User: Here is a 91-residue minibinder designed against a nitroreductase from Rhodobacterales.

Target: MSAIETLVEIMSDRYSCRAFLPDPVPDTDLVRIVETARHVPSWCNAQPWQVEITRGAATDRLRDSLQKTVLAGTPPAPDLDWPAKYTGDYAERRRTCGFQLYDAVGIEKSDRAGRAAQMMRNYAFFDAPHVAIIHSPSELGPYGAMDTGGFVAAFTLAATALGVATIPQAAIAAYAPQLKAHLGIGDDRLILCAISLGYADKDAPANSFRTERAEAADILRWHDT

Starting design: GDDSDEYIEFIKEQLKQVKNMSPEERLELMLLILEELNDIDDDDDLDELLEEIAEEMAEDNGDEDEVEFLRMLQLFFDMFKDEAMAMPEFE

A model of the two together, with the target as the first chain:
């Protein structure tokens, strides 16, 4: 298989996993993911990404702390503002993706309790044995975050190549102050997302769908005149 | 009373239990309340109901745990108002 065919296979096999087995990922594989993802480029080679990874009891402590924070009604305070609204094609794609999940797990559109229960799974890390907290320096602003988004993508691809499932989550980043306090991350960092990771429960309904991709012709616009 | 009075009394009765609950039990209670409120089709009516309960608790110097729980319920409802669903993760 050619290099491009191998890359396409890994890129297309990667998906966001919403149900994990409890088995821990070996430390050597966790390190291998980072050793692979570190090769991504960055503006001026600044390499702004930093990763905090939990394992064992540390994952359980963070999960418990985060669930208590959410269930106390703590207002979100993300370092990066979420989009206020999606419109046009972006809104339609968001709706399609959300209904794929709800259809897969049997949640009707009108079922507020079902939607709330599914959303709370984020704060349980979907039962994953590990979570990676991804942050970049605030001084590098949007370009530092853009570089780190490339690292996140590579992280998930490296994990896929090792048979490790992932889900990057903005929901967890909403509690940036609490994450920083818990993990000793400085105020000079922006929490960008979390990545829950482990081995997929492949039989779980939440893992039965795959999201669509726009065609290359809809992405690419030539300029030859 | 009217239909809103029935919902208000239901929720207020459930809130009395909150101070003795674990976080897991509070999640289960939130899900129960949201299920009971599914009959309220209009999101504005549900907002009004939740705000009315919050005002009553402020007047009565409501228990801190009850206030925290009601705030959580309001935040969750605000997240689901838009039919566009809960925030999808990185896909």
């Amino acid at each position: 298989m050619s290099a491009i065919e191998t890359l396409v296979e890994i890129m297309s096999d990667r998906y966001s996993c919403r149900a994990f087995l409890p088995d821990p990922v070996p430390d050597t594989d966790l390190v291998r993911i980072v050793e692979t993802a570190r090769h991504v480029p960055s503006w001026c080679n600044a390499q702004p990404w930093q990763v905090e990874i939990t394992r064992g009891a540390a994952t359980d402590r963070l999960r418990d702390s985060l669930q208590k924070t959410v269930l106390a009604g703590t207002p979100p305070a993300p370092d990066l503002d979420w989009p206020a609204k999606y419109t046009g094609d972006y809104a339609e794609r968001r709706r399609t993706c959300g209904f794929q999940l709800y259809d897969a797990v049997g949640i009707e559109k009108s079922d507020r309790a079902g939607r709330a229960a599914q959303m709370m799974r984020n704060y349980a890390f979907f039962d994953a044995p590990h979570v990676a907290i991804i942050h970049s320096p605030s001084e590098l602003g949007p370009y530092g975050a853009m570089d780190t988004g490339g690292f996140v993508a590579a992280f998930t691809l490296a994990a896929t190549a090792l048979g490790v499932a992932t889900i990057p989550q903005a929901a967890i980043a909403a509690y940036a102050p609490q994450l920083k306090a818990h993990l000793g991350i400085g105020d000079d960092r922006l929490i960008l997302c979390a990545i829950s990771l482990g081995y997929a429960d492949k039989d779980a309904p939440a893992n039965s769908f795959r999201t669509e991709r726009a065609e290359a012709a809809d992405i690419l616009r030539w300029h030859d005149t | 009373g009217d239909d809103s009075d029935e919902y208000i009394e239901f929720i207020k009765e459930q809130l009395k239990q909150v101070k003795n609950m674990s976080p897991e039990e509070r999640l289960e209670l939130m899900l129960l309340i949201l299920e009971e409120l599914n009959d309220i089709d209009d999101d504005d009516d549900l907002d009004e109901l939740l705000e009315e309960i919050a005002e009553e608790m402020a007047e009565d110097n409501g228990d801190e745990d009850e206030v925290e729980f009601l705030r959580m319920l309001q935040l969750f409802f605000d997240m689901f108002k838009d039919e566009a669903m809960a925030m999808p993760e990185f896909e």

How does it sit?

Advisor: Binder helices 2 and 4 cover a largely nonpolar patch that includes target L71, A116, M119 and M120. Target R112 forms a salt bridge with binder D43 and hydrogen bonds around the end of helix 2. The binder's C-terminal tail stretches along the target, with F90 against target P168 and E91 paired with target R18. All structures and outcomes here come from a predictive model, and real binding may differ.

User: Take that design as the template, meaning the best so far. Tail residues M87 and F90 rest on target W82 and on target V152 and P168, respectively. What do M87S and F90M do?

Advisor: Together they are predicted to be neutral, so the template stays. S87 only grazes target R18 and L101. M90 gives up target V152 but keeps backbone hydrogen bonds to target S16 and P168, which may matter more than the ring.

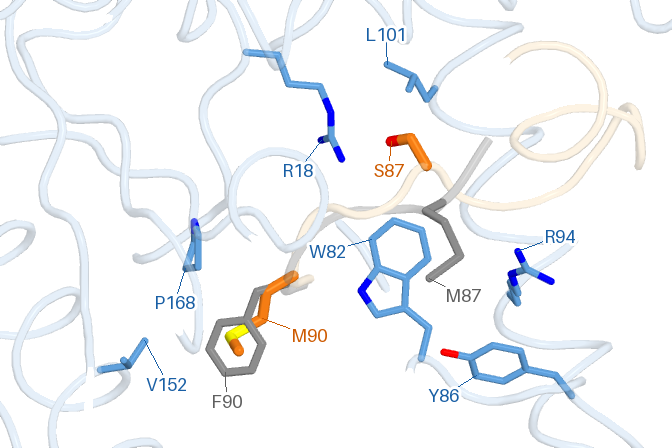
F90M and M87S near target W82, V152 and P168, with old side chains gray, new ones orange and target residues blue. Only one of the repeated predictions is pictured each time, with dashes for its possible hydrogen bonds; the discussion ignores those that don't recur across predictions.

User: L31 in helix 2 lies on target A113, A116 and A117, while tail residue E83 brushes target F99 and K109. What about L31A with E83R?

Advisor: This mutant is a poorer predicted binder, with no reliable placement on the target. Alanine may leave a gap over the small target side chains, and arginine may repel target K109, but the two effects cannot be separated.

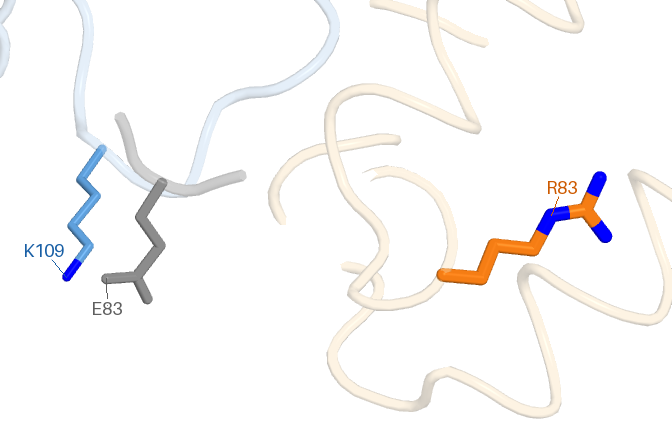
E83R beside target K109, with the mutant overlaid on the template's pose.

User: P23, early in helix 2, touches target K68. How does P23T fare?

Advisor: Predicted affinity increases, and this becomes the template. T23 keeps target K68 and adds Q67. Threonine's small, partly polar side chain plausibly suits this polar edge of the patch.

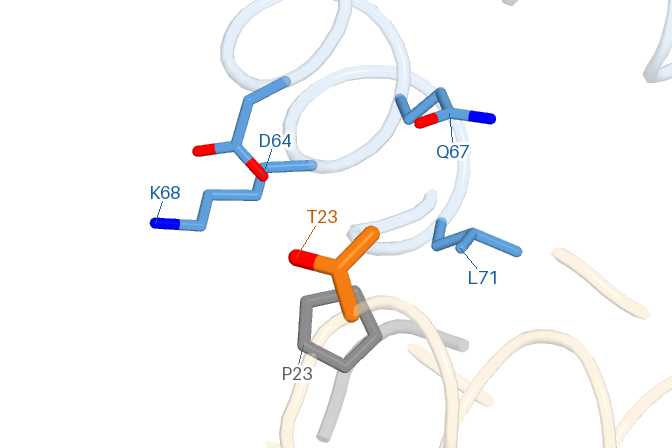
P23T with target D64, Q67, K68 and L71.

User: In this template, E83 has no lasting target contact. What happens with E83L alone?

Advisor: It is predicted to be deleterious and is dropped. No dependable pose emerges, so contacts cannot explain it. Both replacements of E83 remove a negative charge near several basic target residues, which suggests that the charge is useful.

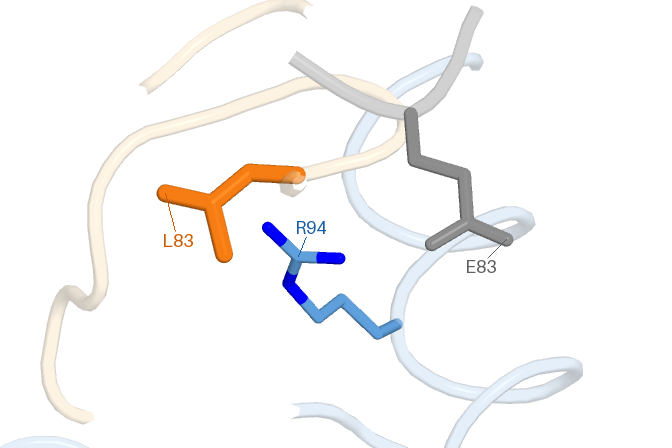
E83L with target R94.

User: L27 in helix 2 meets target M120, and F90 still sits on target V152 and P168. Suppose we make L27Y and F90Y?

Advisor: Predicted affinity hardly moves, and neither is kept. Y27 adds target L71, and Y90 reproduces the phenylalanine's contacts. Both tyrosines seem to fit, though binder L31 loses target A116, and gains and losses may cancel.

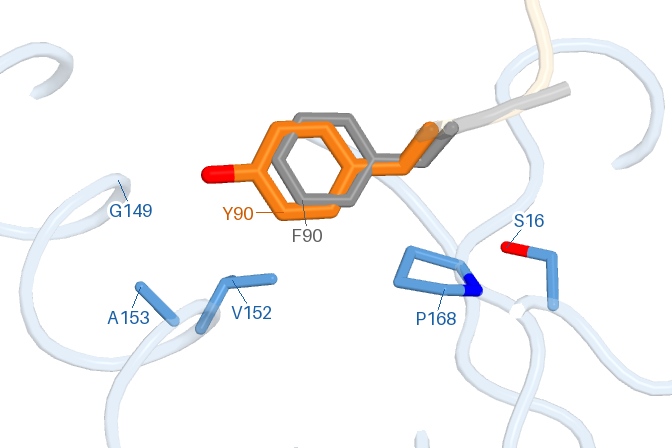
F90Y with target S16, V152, A153 and P168.

User: F80, at the end of helix 4, leans on target R115 and A116, and its backbone hydrogen-bonds to R115. What does F80M do?

Advisor: It is expected to enhance affinity and joins the template. M80 retains those interactions and also reaches target R112 and M119. A flexible methionine probably follows the nonpolar stems of the arginines more closely than a rigid ring can.

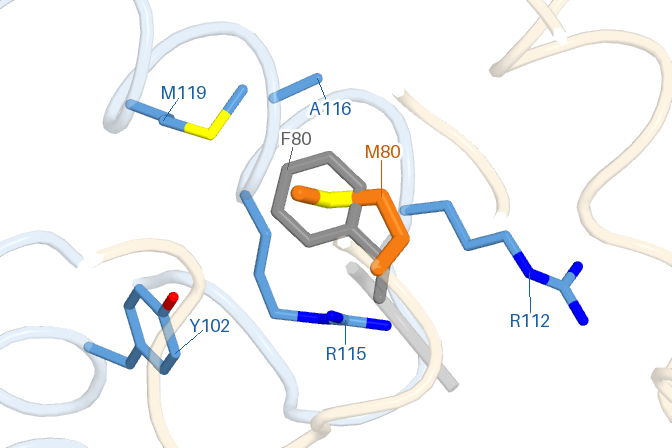
F80M among target R112, R115, A116 and M119.

User: M72 in helix 4 contacts target L71 and G73. Tail residue M85 covers target C97 and G98, with a backbone hydrogen bond to target R94. How about M72L with M85G?

Advisor: The pair gives a better predicted binder, and both carry forward. L72 holds the same partners, while G85 keeps the hydrogen bond without the packing. Leucine may steady the helix face, or glycine may let the tail bend more easily; neither is tested alone.

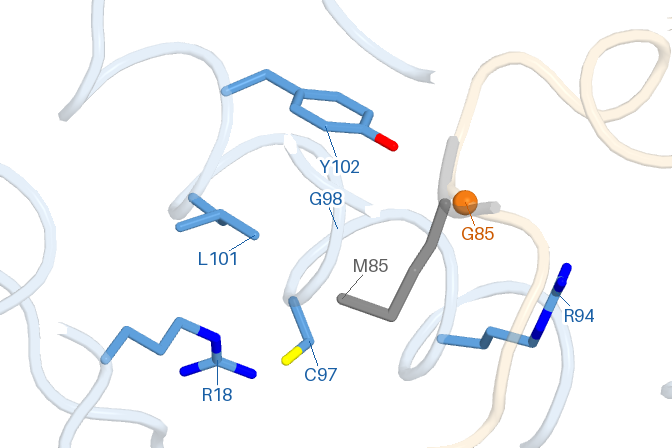
M85G near target R94, C97 and G98.

User: D65 in helix 4 makes no consistent contact with the target. Does D65N matter?

Advisor: It is predicted to be neutral and is not adopted. N65 also stays clear of the target, so the charge here appears unimportant to the interface.

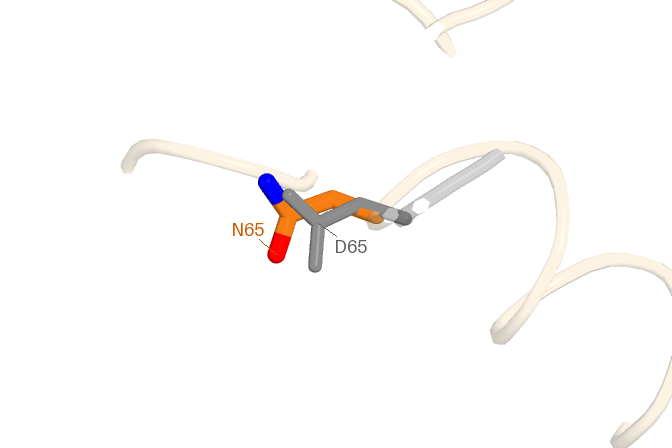
D65N, with no target residue close enough to be drawn.

User: Further along helix 4, R71 skims target G73 and P75, and L72 rests on target L71 and G73. What follows from R71K and L72A?

Advisor: Predicted affinity decreases, leaving the template as it is. K71 still skims target G73, but A72 retains only target L71, and several helix 2 contacts shift. Alanine may be too short to fill this spot, although the lysine could share responsibility.

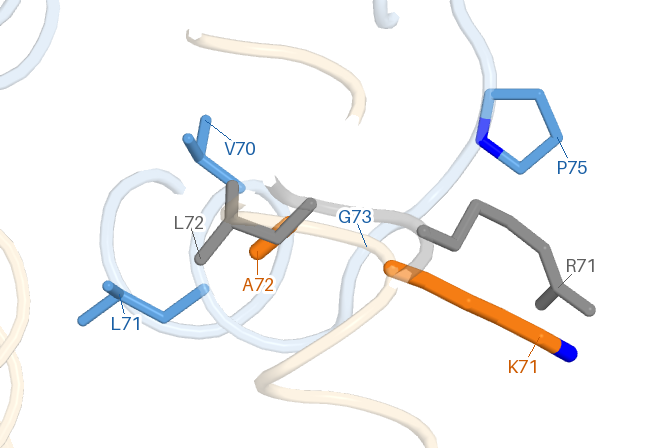
L72A and R71K with target V70, L71, G73 and P75.

User: R26 in helix 2 lightly touches target L71, and F90 has its original contacts. What about R26K with F90L?

Advisor: Predicted binding is about the same, so the template stands. K26 behaves much like the arginine. L90 loses target V152 and the hydrogen bond to target P168, yet still presses against P168 and bonds to target S16. This position seems to accept various large, mostly nonpolar side chains.

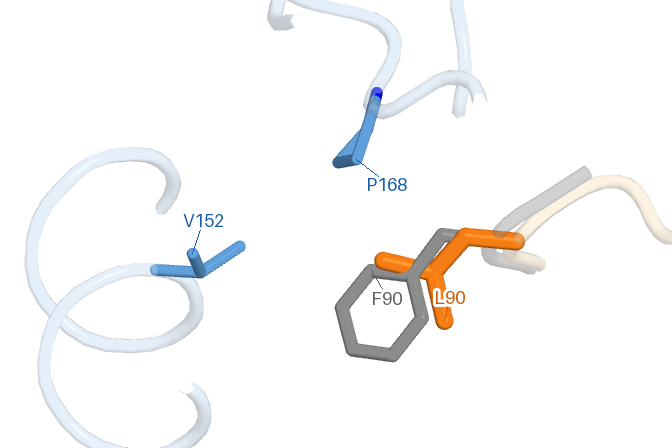
F90L with target V152 and P168.

User: In the tail, A86 grazes target R94 and M119. E89 now has a salt bridge to target R18 and a hydrogen bond to target N122. What do A86D and E89V do?

Advisor: They are predicted to be beneficial and enter the template together. D86 lies against target L101, and V89 against target I167. Valine favors an extended backbone and may suit that nonpolar strand residue well enough to offset the lost polar bonds. Aspartate also keeps the tail's net charge unchanged, so either mutation could contribute.

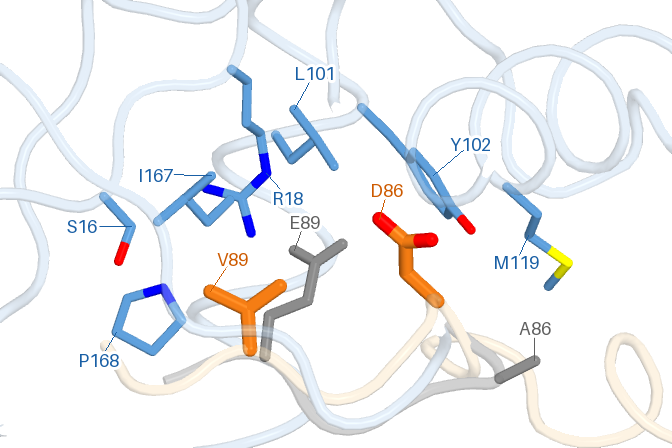
E89V and A86D near target R18, L101 and I167.

User: Q17 in helix 1 has no regular target partner, and V89 sits on target I167. How do Q17N and V89L compare?

Advisor: Predicted affinity decreases sharply, with no trustworthy pose, and both are discarded. Leucine branches farther from the backbone than valine and may fit the tail's site poorly. Asparagine could also weaken helix 1, so the cause remains uncertain.

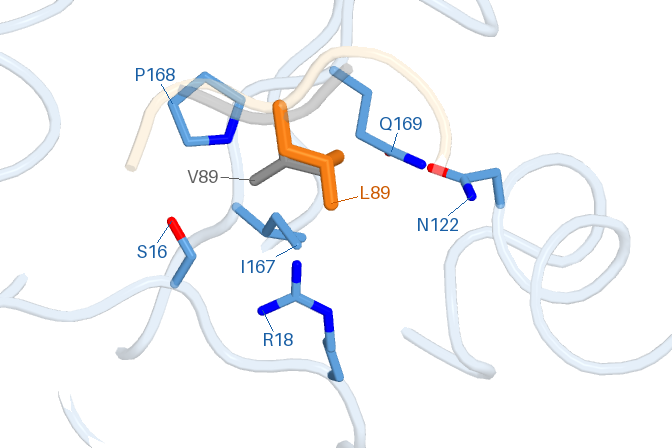
V89L with target S16, R18, I167 and P168.

User: D41, in the loop after helix 2, just reaches target R112. G85 now sits loosely by target R94, Y102, R115 and M119. What about D41E and G85P?

Advisor: This combination is expected to reduce affinity and is set aside. E41 remains marginal, while P85 gains packing on target G98, F99 and Y102 and a backbone hydrogen bond to Y102. Those gains do not explain the decline; proline may force an awkward shape on the tail.

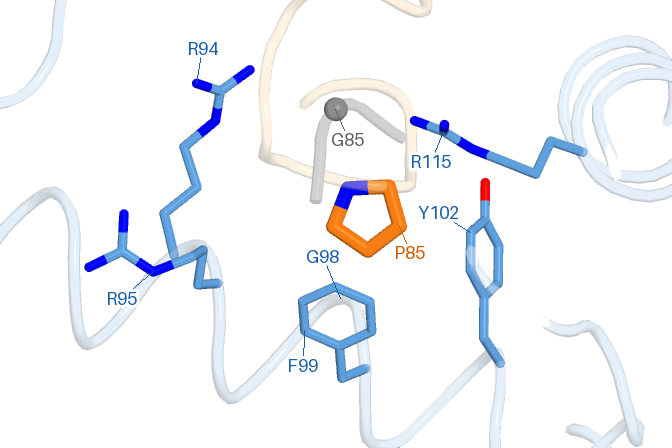
G85P near target G98, F99 and Y102.

User: L31 covers target A113, A116 and A117, and D86 touches target L101. What happens with L31Y and D86H?

Advisor: The result is a poorer predicted binder, so the template holds. Y31 loses target A113, H86 moves onto target R94, C97 and G98, and binder M87 leaves target W82. Tyrosine may fit the alanine patch less well, or removing the negative charge near target R94 may be costly.

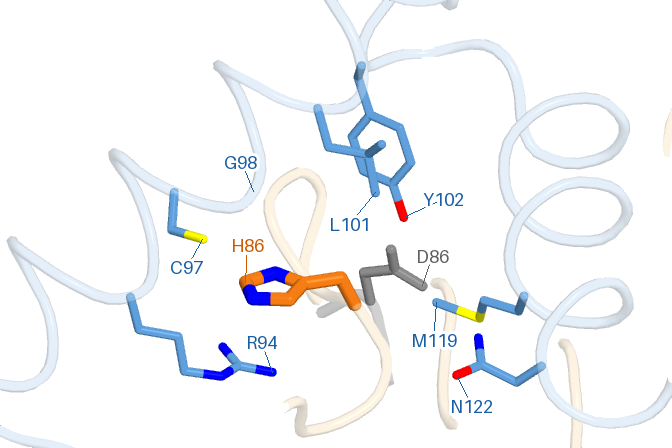
D86H with target R94, C97, G98 and L101.

User: M30 in helix 2 makes only glancing contact with target A116 and M120. And M30L?

Advisor: It is predicted to be strongly deleterious and is rejected. The binder has no convincing pose, which such light contacts do not explain. Perhaps the unbranched methionine fits a space between the binder's helices and the target that leucine cannot.

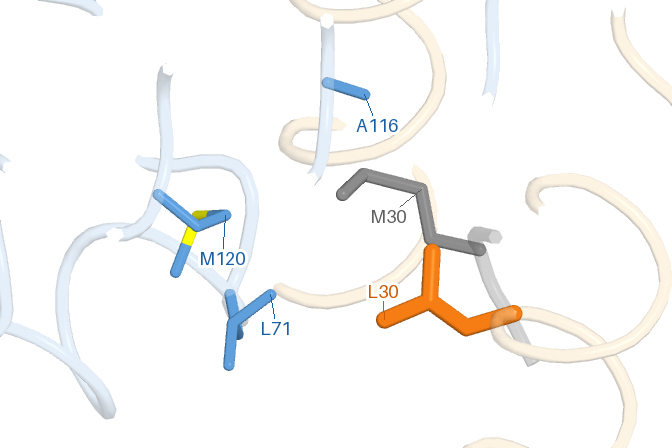
M30L near target L71, A116 and M120, with the mutant overlaid on the template's pose.

User: N38, at the end of helix 2, hydrogen-bonds to the backbone of target S110 and R112. What does N38H do?

Advisor: Predicted affinity falls steeply, and the template keeps N38. H38 has no stable contact with the target. The compact amide probably has the right reach and geometry for that backbone, which the bulkier ring cannot match.

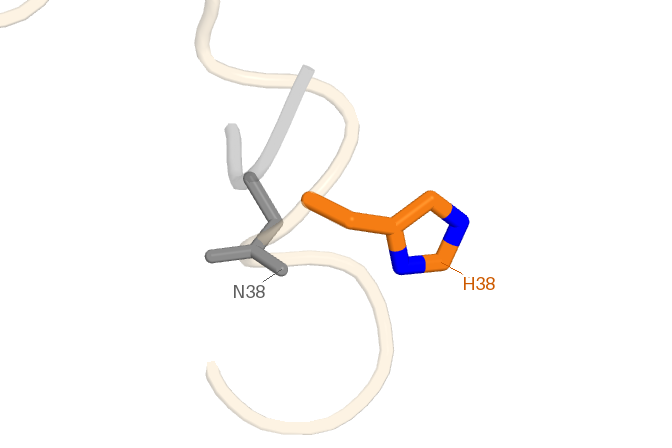
N38H, with the template binder overlaid on the mutant's pose and no target residue close enough to be drawn.

User: On helix 2, L27 touches target L71 and M120, and L34 touches target R112 and A113. How do L27Y and L34F fare?

Advisor: They are expected to enhance affinity, and both are kept. Y27 adds target A117, F34 adds target A116, and binder R26 gains a hydrogen bond to the backbone of target L71. The rings probably cover the shallow alanine surface more fully. L27Y brought no predicted gain alongside F90Y, which hints at a role for F34, but the template has changed since then.

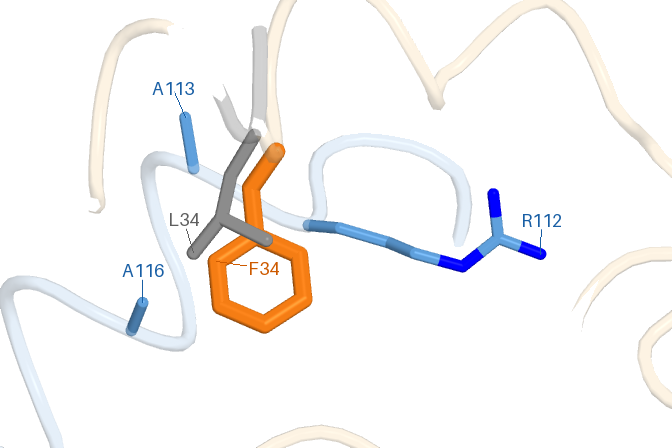
L34F with target R112, A113 and A116.

User: Which design is best overall, and what does this target want?

Advisor: That last mutant is the best, a far better predicted binder than the start, with a confidently modelled interface. It carries P23T, L27Y, L34F, M72L, F80M, M85G, A86D and E89V.

Final design: GDDSDEYIEFIKEQLKQVKNMSTEERYELMLLIFEELNDIDDDDDLDELLEEIAEEMAEDNGDEDEVEFLRLLQLFFDMMKDEAGDMPVFE

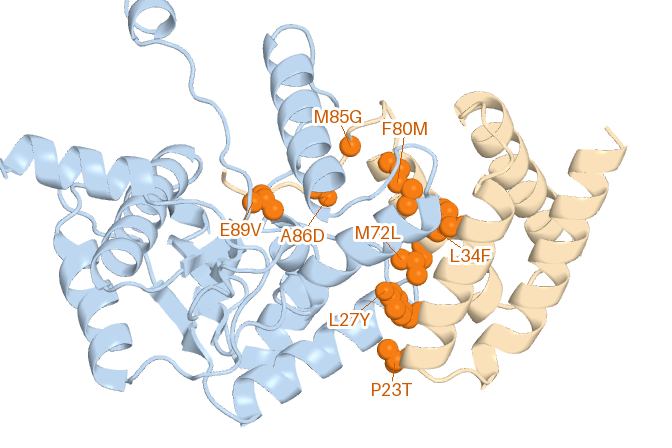
The whole final complex, with the target pale blue, the binder pale orange and side chains that differ from the start as orange spheres.

The predictions favor broad nonpolar cover of target L71 and the helix running from A113 to M120. The binder supplies this with aromatic Y27, F34 and F76, leucines at 31 and 72, and flexible methionines at 30 and 80, with T23 at the polar edge. Around target R112, they favor the amide of N38 for backbone hydrogen bonding, with D43 providing a salt bridge.

In the binder's tail, they favor acidic E83, which ends up paired with target K109, then G85, D86 and a compact V89 on target I167, though those three are never tested singly. Position 90 accepts several large side chains, while E91 pairs with target R18.

The clearest mutations to avoid, on these predictions, are M30L, N38H and E83L. Alanine or tyrosine at 31, alanine at 72, arginine at 83, proline at 85, histidine at 86 and leucine at 89 are also suspect, although each appears only alongside another mutation.